# Designing a minibinder against a bacterial DNA repair methyltransferase

The target was a bacterial methylated-DNA--protein-cysteine methyltransferase, an enzyme that repairs DNA by transferring a stray methyl group to one of its own cysteines. The site combined a helix around its AWLLA stretch with several neighboring loops and the C-terminal tail.

Target sequence: MPSSLSLQTAYCDCLIGTFKITADQSALLSCDVVSAWPEFQLPARADHLTISEPSDNSPLLQAACAQLNDYFAGTRRQFDLPLRWQGTAFRQRVWRTLCDIPYGEVRSYGEIAAAVGQPKAARAVGQANHHNPFLIIVPCHRVIGQSGRLVGYGAGLALKAWLLAHEQGGGKTNITCIF

Starting binder, 75 residues in three helices: MKKFTRAQQYILDGAILYAARTGNPGVIADVKELVRELAKKGYLEGVDPNDPDSIDRAYRRLREEAERREREAAQ

Predicted structure:
Amino acid sequence: MPSSLSLQTAYCDCLIGTFKITADQSALLSCDVVSAWPEFQLPARADHLTISEPSDNSPLLQAACAQLNDYFAGTRRQFDLPLRWQGTAFRQRVWRTLCDIPYGEVRSYGEIAAAVGQPKAARAVGQANHHNPFLIIVPCHRVIGQSGRLVGYGAGLALKAWLLAHEQGGGKTNITCIF
Amino acid sequence: MKKFTRAQQYILDGAILYAARTGNPGVIADVKELVRELAKKGYLEGVDPNDPDSIDRAYRRLREEAERREREAAQ
């Protein structure tokens, strides 16, 4: 009986760092980078988790790791993973709209605001983008400033730029890397 | 002198290459600020983070190296 449902966790070693992915039995709850850029190191801890379980046997987490590695290898352009959306109705509309941005394309914050029916809410879109719970999988990196500026989060700027370069190159970024 | 991990080097290379490909002066400025911050943290030998010309030279060097590594990897 999963009334106090275990969070299941995987640590996925990818080309650009280690990603921590959490899920319940049916959907992903989060995807974040946990070993990253030198001046923007995330804590390795997941804060407090109510339950700690090995996640290497979870089919969902195994699929998420495989799809992330396929993305970094350049063989995957879209993710096929069930996501559990948590956040305000506005944030969820933004995140769902981000998923419509095609691989290799970008949109401005204003364009996303218009797409969610609130064309004057570009700053609120930026906030929603910053709180994206599914790094990479929900492509917040594809949203840029109107002038083409990345409008970043310090060390997150480098990762954002990398992801955009990776997609512009059709995924042919250093295929000799071992994962 | 601090060294980049392989993953950090890939991220830096990608950021540099993205800026170069867009040609957008604002994006280039954003990435030069990243170069400046890395120099302040001890990652870039011989780079003076308080000298804009030093940052410009570091950016160009990093771009040449990133382009070289990308060509070698695409071989």

Nothing here was measured: the structures were modelled, and each outcome was inferred from how the model rated the interface. Every variant was built on, and compared with, the best design so far, called the incumbent.

## Helices 1 and 2 around target W37 and A158

The first variant changed the binder's Q to M at position 8, A to L at 15 and L to D at 38. Predicted affinity fell. Binder Q8 had rested on target P38, binder L38 on target W37, and binder A15 had grazed the target helix at A158, A161 and W162. The variant had no reliable placement, so its contacts were unknown. Leucine may have crowded the helix, and aspartate would be a poor partner for a tryptophan ring.

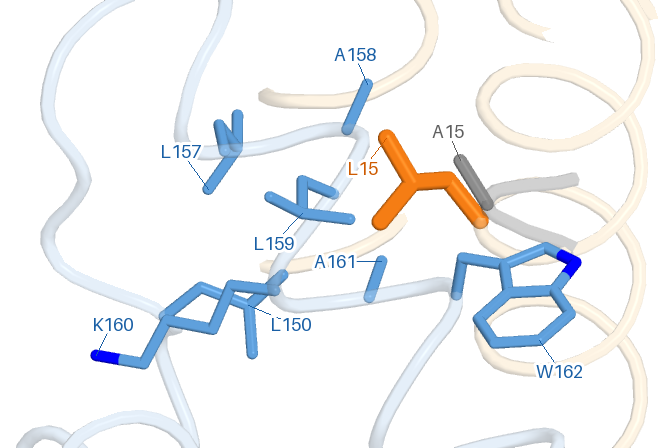
A to L at binder position 15, overlaid on the earlier pose near target A158, A161 and W162, with the old side chain gray, the new one orange and target residues blue. Throughout, dashed lines are the polar contacts of just the one model drawn; the text goes by what most predictions agree on, which may be fewer bonds.

Next came A to E at position 15 and Y to N at 43, and computed binding went down. Again the model could not place the binder with confidence. Glutamate would put a charge against the nonpolar patch beside binder A15, while asparagine would remove the ring with which binder Y43 had met target P38. Either could have mattered.

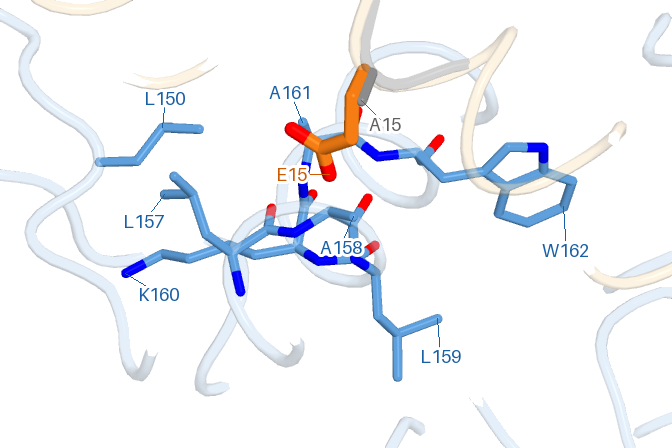
A to E at binder position 15, overlaid on the earlier pose beside target A158, A161 and W162.

A variant with L to K at position 34, K to P at 41 and Y to R at 43 underperformed in silico. Binder L34 had lain against target W37 and A158, binder K41 against target E39, and binder Y43 against target P38. No convincing complex emerged. Plausibly, lysine spoiled a hydrophobic contact or proline distorted the end of helix 2.

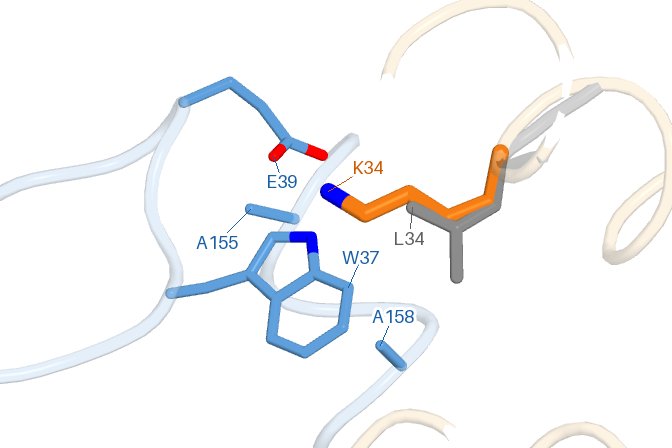
L to K at binder position 34, overlaid on the earlier pose near target W37 and A158.

## The binder's N-terminal end and the target's L15 loop

Changing A to L at position 7, N to D at 24 and K to R at 41 was predicted to diminish binding, and left the pose uncertain. Binder A7 had made no lasting contact, binder K41 had touched target E39, and binder N24 had hydrogen-bonded to the backbone of target S147. Aspartate cannot donate a hydrogen bond as asparagine can, but the old contacts did not single out a cause.

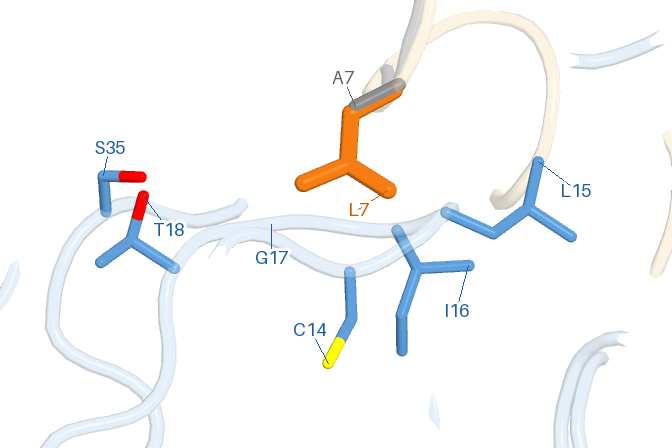
A to L at binder position 7, overlaid on the earlier pose near target C14, L15 and I16.

With A to Q at position 7 and Y to F at 10, predicted affinity rose sharply, and this variant became the incumbent. Where alanine had offered nothing steady, binder Q7 hydrogen-bonded to the backbone of target C14 and L15 and leaned on target I16. Binder Y10 had touched only target L15, whereas F10 also reached target I16, W162 and C177. An amide suits exposed backbone, and dropping the hydroxyl probably let the ring settle among nonpolar neighbors. The two mutations shared the credit.

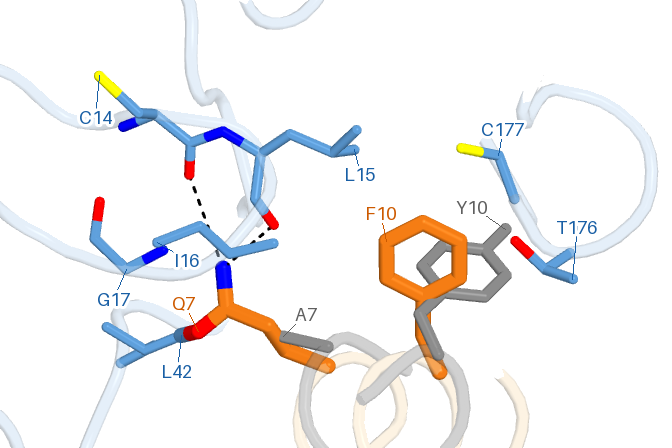
Y to F at binder position 10 and A to Q at 7, with target C14, L15, I16 and C177.

The next variant carried F to L at position 10, I to F at 11 and K to R at 41. It was far inferior by the score and had no dependable pose. Binder F10 had spanned target L15, I16, W162 and C177, while binder I11 had fitted among target I16, W37 and A158. Shrinking one and enlarging the other may have upset that fit. Arginine could in principle have kept binder K41's salt bridge to target E39.

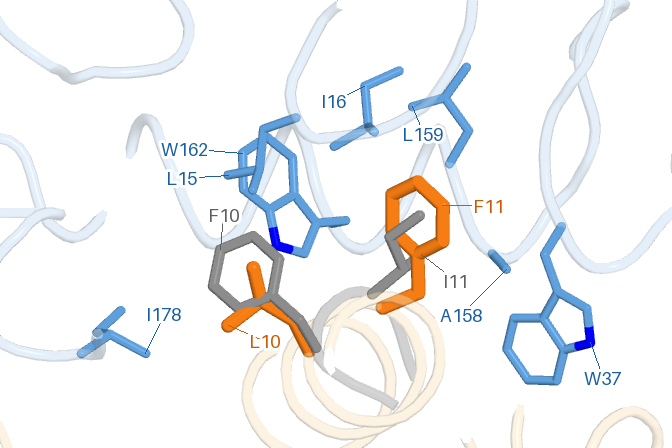
I to F at binder position 11 and F to L at 10, among target L15, I16, W37, A158 and W162.

## Along the target helix from A158 to Q168

Computed binding dropped steeply with A to L at position 15, L to F at 38 and R to K at 69. Binder A15 had sat against target A158 and binder L38 against target W37, while binder R69 had no steady partner. The model found no trustworthy arrangement. This second loss involving leucine at 15 suggested limited room there, although the bulkier residue at 38 could also have interfered.

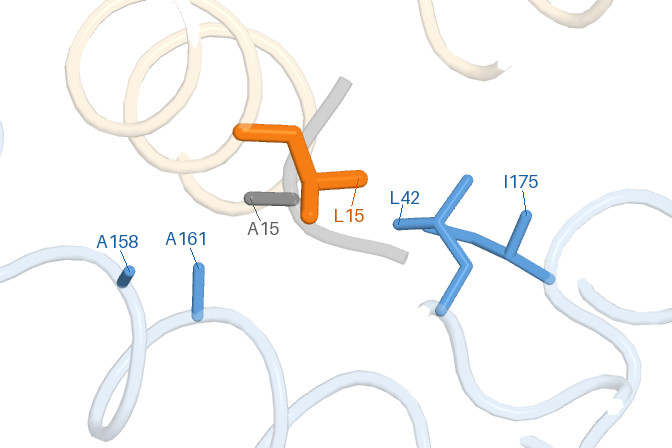
A to L at binder position 15, near target A158 and A161.

Y to M at position 18, together with Y to A at 43, underperformed badly in silico. Binder Y18 had covered target L150, A161, L164, A165 and Q168, and binder Y43 had both touched target P38 and hydrogen-bonded to its backbone. With the two rings gone, the binder's position became uncertain. Flexible methionine may have been a poor substitute for a flat ring lying across a helix.

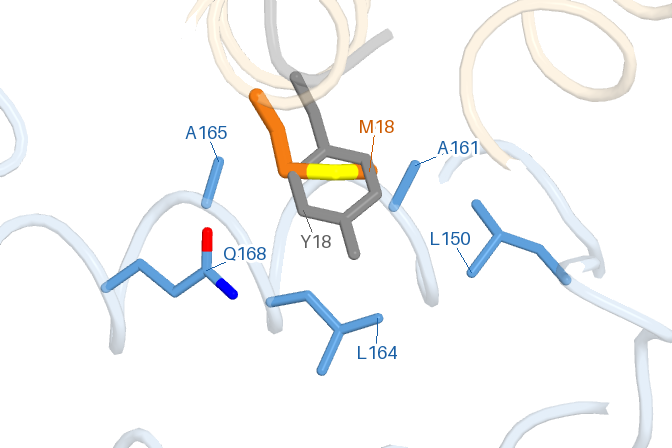
Y to M at binder position 18, with target L150, A161, L164, A165 and Q168.

Pairing Q to F at position 9 with Y to W at 18 was predicted to diminish binding greatly. Binder Q9 had made no regular target contact, which made the loss of Y18 from the target helix the likelier cause. No credible pose was available to check this, but the results with methionine and tryptophan hinted that the patch suited tyrosine's particular shape.

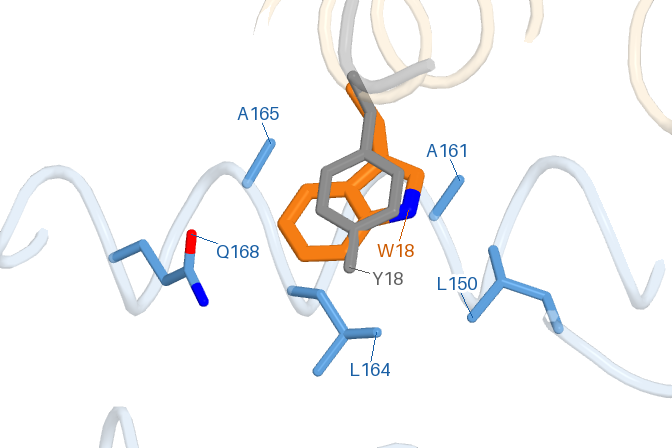
Y to W at binder position 18, with target L150, A161, L164, A165 and Q168.

## The W37 and S147 loops of the target

Q to E at position 8 and N to L at 24 were predicted to boost binding, and both were carried forward. Binder Q8 had touched target W37 and P38 and hydrogen-bonded to the P38 backbone. E8 stayed against target W37 and hydrogen-bonded to it instead, a natural pairing for a carboxylate and an indole NH. Binder L24 gave up asparagine's bond to target S147 and rested on target G148.

Elsewhere, binder R21 gained contacts with target A165 and Q168, and binder I11 traded target A158 for W162. Binder Q7 and G26 lost hydrogen bonds to target C14 and R149, respectively. The gain may have reflected this overall resettling.

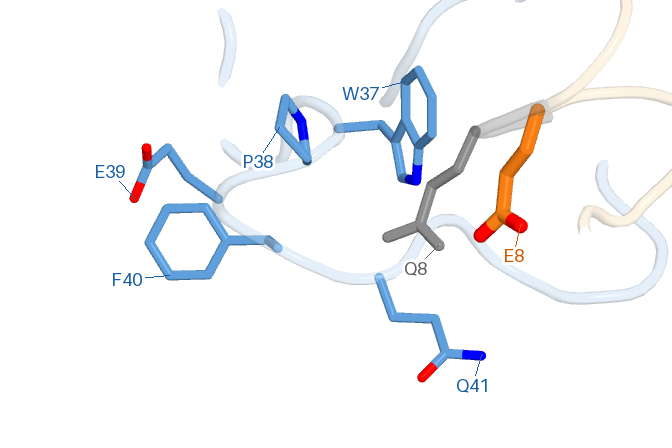
Q to E at binder position 8, beside target W37 and P38.

Predicted affinity fell a long way with F to I at position 10, G to E at 26 and V to I at 27. The binder shifted. Its F10 had contacted target L15, W162, T173 and I178, but I10 kept only W162, adding a hydrogen bond from its own backbone. Binder E26 lay against target S147 and R149 without glycine's backbone bond to S147, and binder I27 kept target G148 but lost L150. Despite some contacts gained elsewhere, binder F4 and L12 also left target W37. Losing the ring and crowding the loop were both plausible causes.

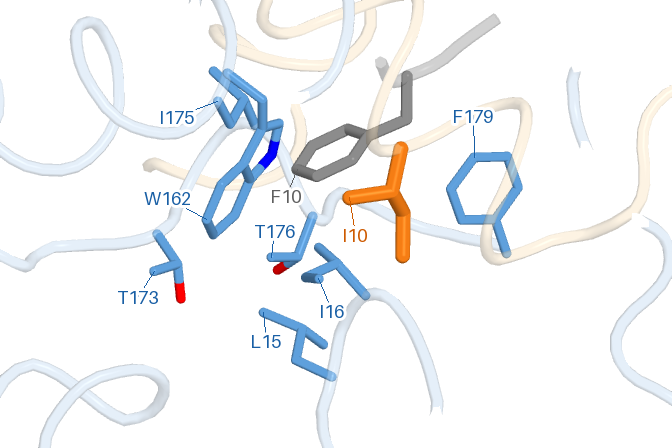
F to I at binder position 10, among target L15, I16, W162 and T173.

## Helix 2 beside target R149 and L150

A variant with V to I at position 31, R to D at 60 and E to A at 64 was superior by the score and took over as incumbent. Binder V31 had no steady target contact, and the longer I31 just brushed target L150 and A161. Positions 60 and 64, in helix 3, made no lasting contact before or after. Binder E8, F10 and I11 picked up target P38, I16 and A158, respectively, while binder F4, I11 and R21 each lost a contact. These small rearrangements did not clearly explain the gain.

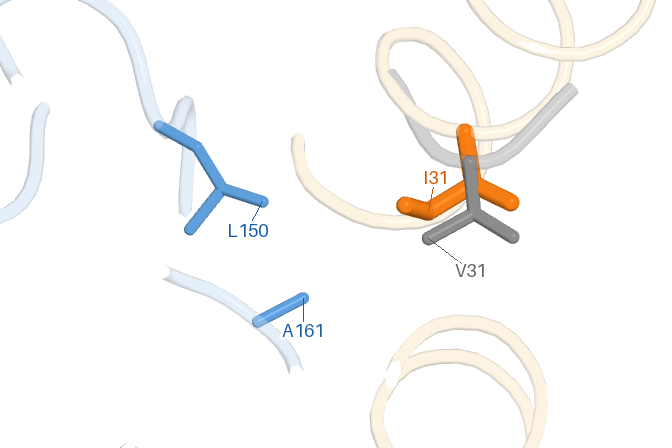
V to I at binder position 31, near target L150 and A161.

Computed binding went down heavily after Q to M at position 7, D to Y at 30 and R to K at 69, leaving no well-defined complex. Binder D30 had formed a salt bridge with target R149 and a hydrogen bond to the backbone of target L150. Binder Q7 had bonded to the backbone of target L15. Tyrosine lacks the charge and methionine the amide, so two polar anchors were probably lost together. Binder R69 had no consistent contact.

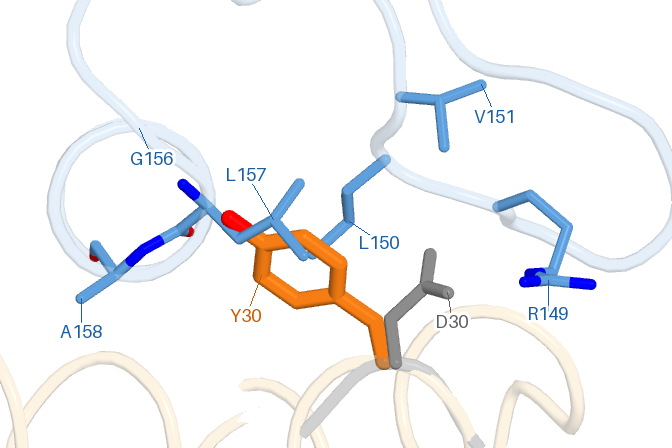
D to Y at binder position 30, overlaid on the earlier pose near target R149 and L150.

## Helix 1 opposite target W162

A to W at position 15, with A to S at 74, proved far inferior by the score. Binder A74 had no stable target contact, whereas binder A15 sat directly on target A158. The variant could not be placed reliably. Since leucine, glutamate and tryptophan at 15 all appeared in losing variants, the simplest inference was that the helices approached too closely for a large side chain.

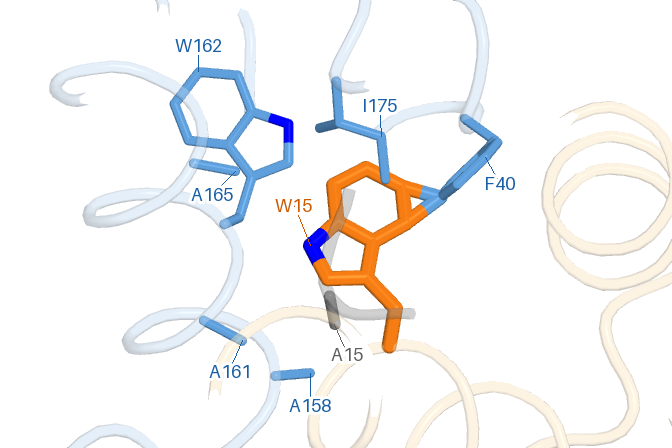
A to W at binder position 15, near target A158, A161 and W162.

With F to L at position 10 and G to N at 14, predicted affinity fell sharply. Binder F10 had touched target L15, I16, W162, T173, C177 and I178, but L10 retained only I178. Binder G14 had skimmed target A161, W162 and A165, and N14 now pressed on W162. The pose moved: binder F4 and Q7 found new partners, while binder Q7, E8 and I11 lost target I16, P38 and A158, respectively. Leucine probably underfilled the pocket, and asparagine may have pushed the helices apart.

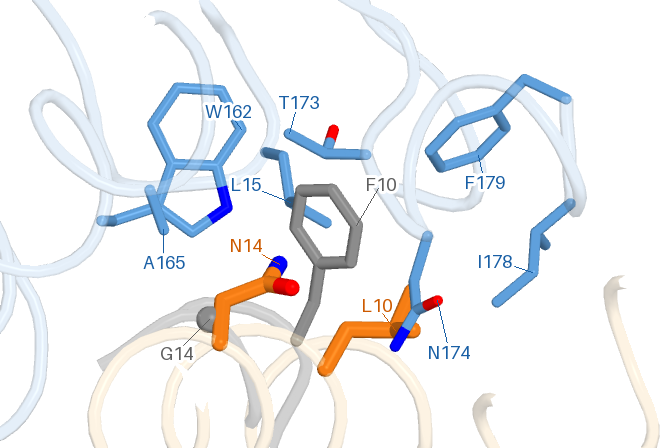
F to L at binder position 10 and G to N at 14, near target L15, W162, A165 and I178.

## What the predictions favor at this site

The best design overall carried A to Q at position 7, Q to E at 8, Y to F at 10, N to L at 24, V to I at 31, R to D at 60 and E to A at 64. It far outperformed the start in silico, and its interface was modelled with confidence.

Final sequence: MKKFTRQEQFILDGAILYAARTGLPGVIADIKELVRELAKKGYLEGVDPNDPDSIDRAYDRLRAEAERREREAAQ

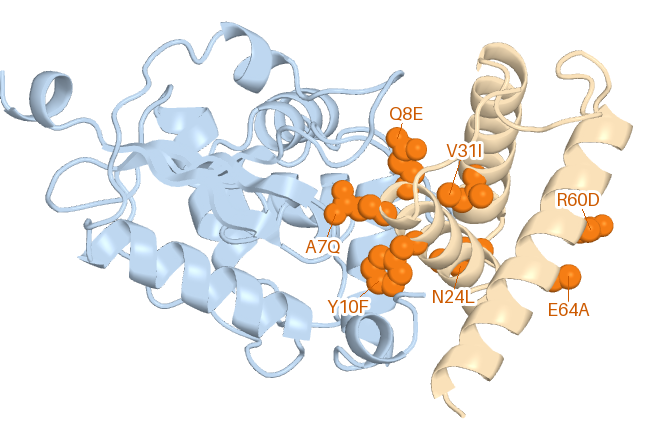
The final complex, with the target pale blue, the binder pale orange and side chains that differ from the start as orange spheres.

Every variant held several mutations, so individual preferences remained inferences. The predictions favored a hydrophobic center on binder helix 1: phenylalanine at 10 between the target's L15 loop, W162 and tail, isoleucine at 11 against target I16, W37 and A158, and tyrosine at 18 across target A161, L164 and A165. Leucines at binder positions 34 and 38 covered target A158 and W37.

Around that center, they favored glutamine at binder position 7 for the target's L15 backbone, glutamate at 8 beside target W37, and aspartate at 30 for target R149 and L150. Close approaches suited small binder residues: glycine at 14 and 26, and alanine at 15. The predictions argued against enlarging those small residues, putting aliphatic side chains at 10, replacing the tyrosine at 18, placing charges on the hydrophobic contacts, or removing the polar anchors at 7 and 30.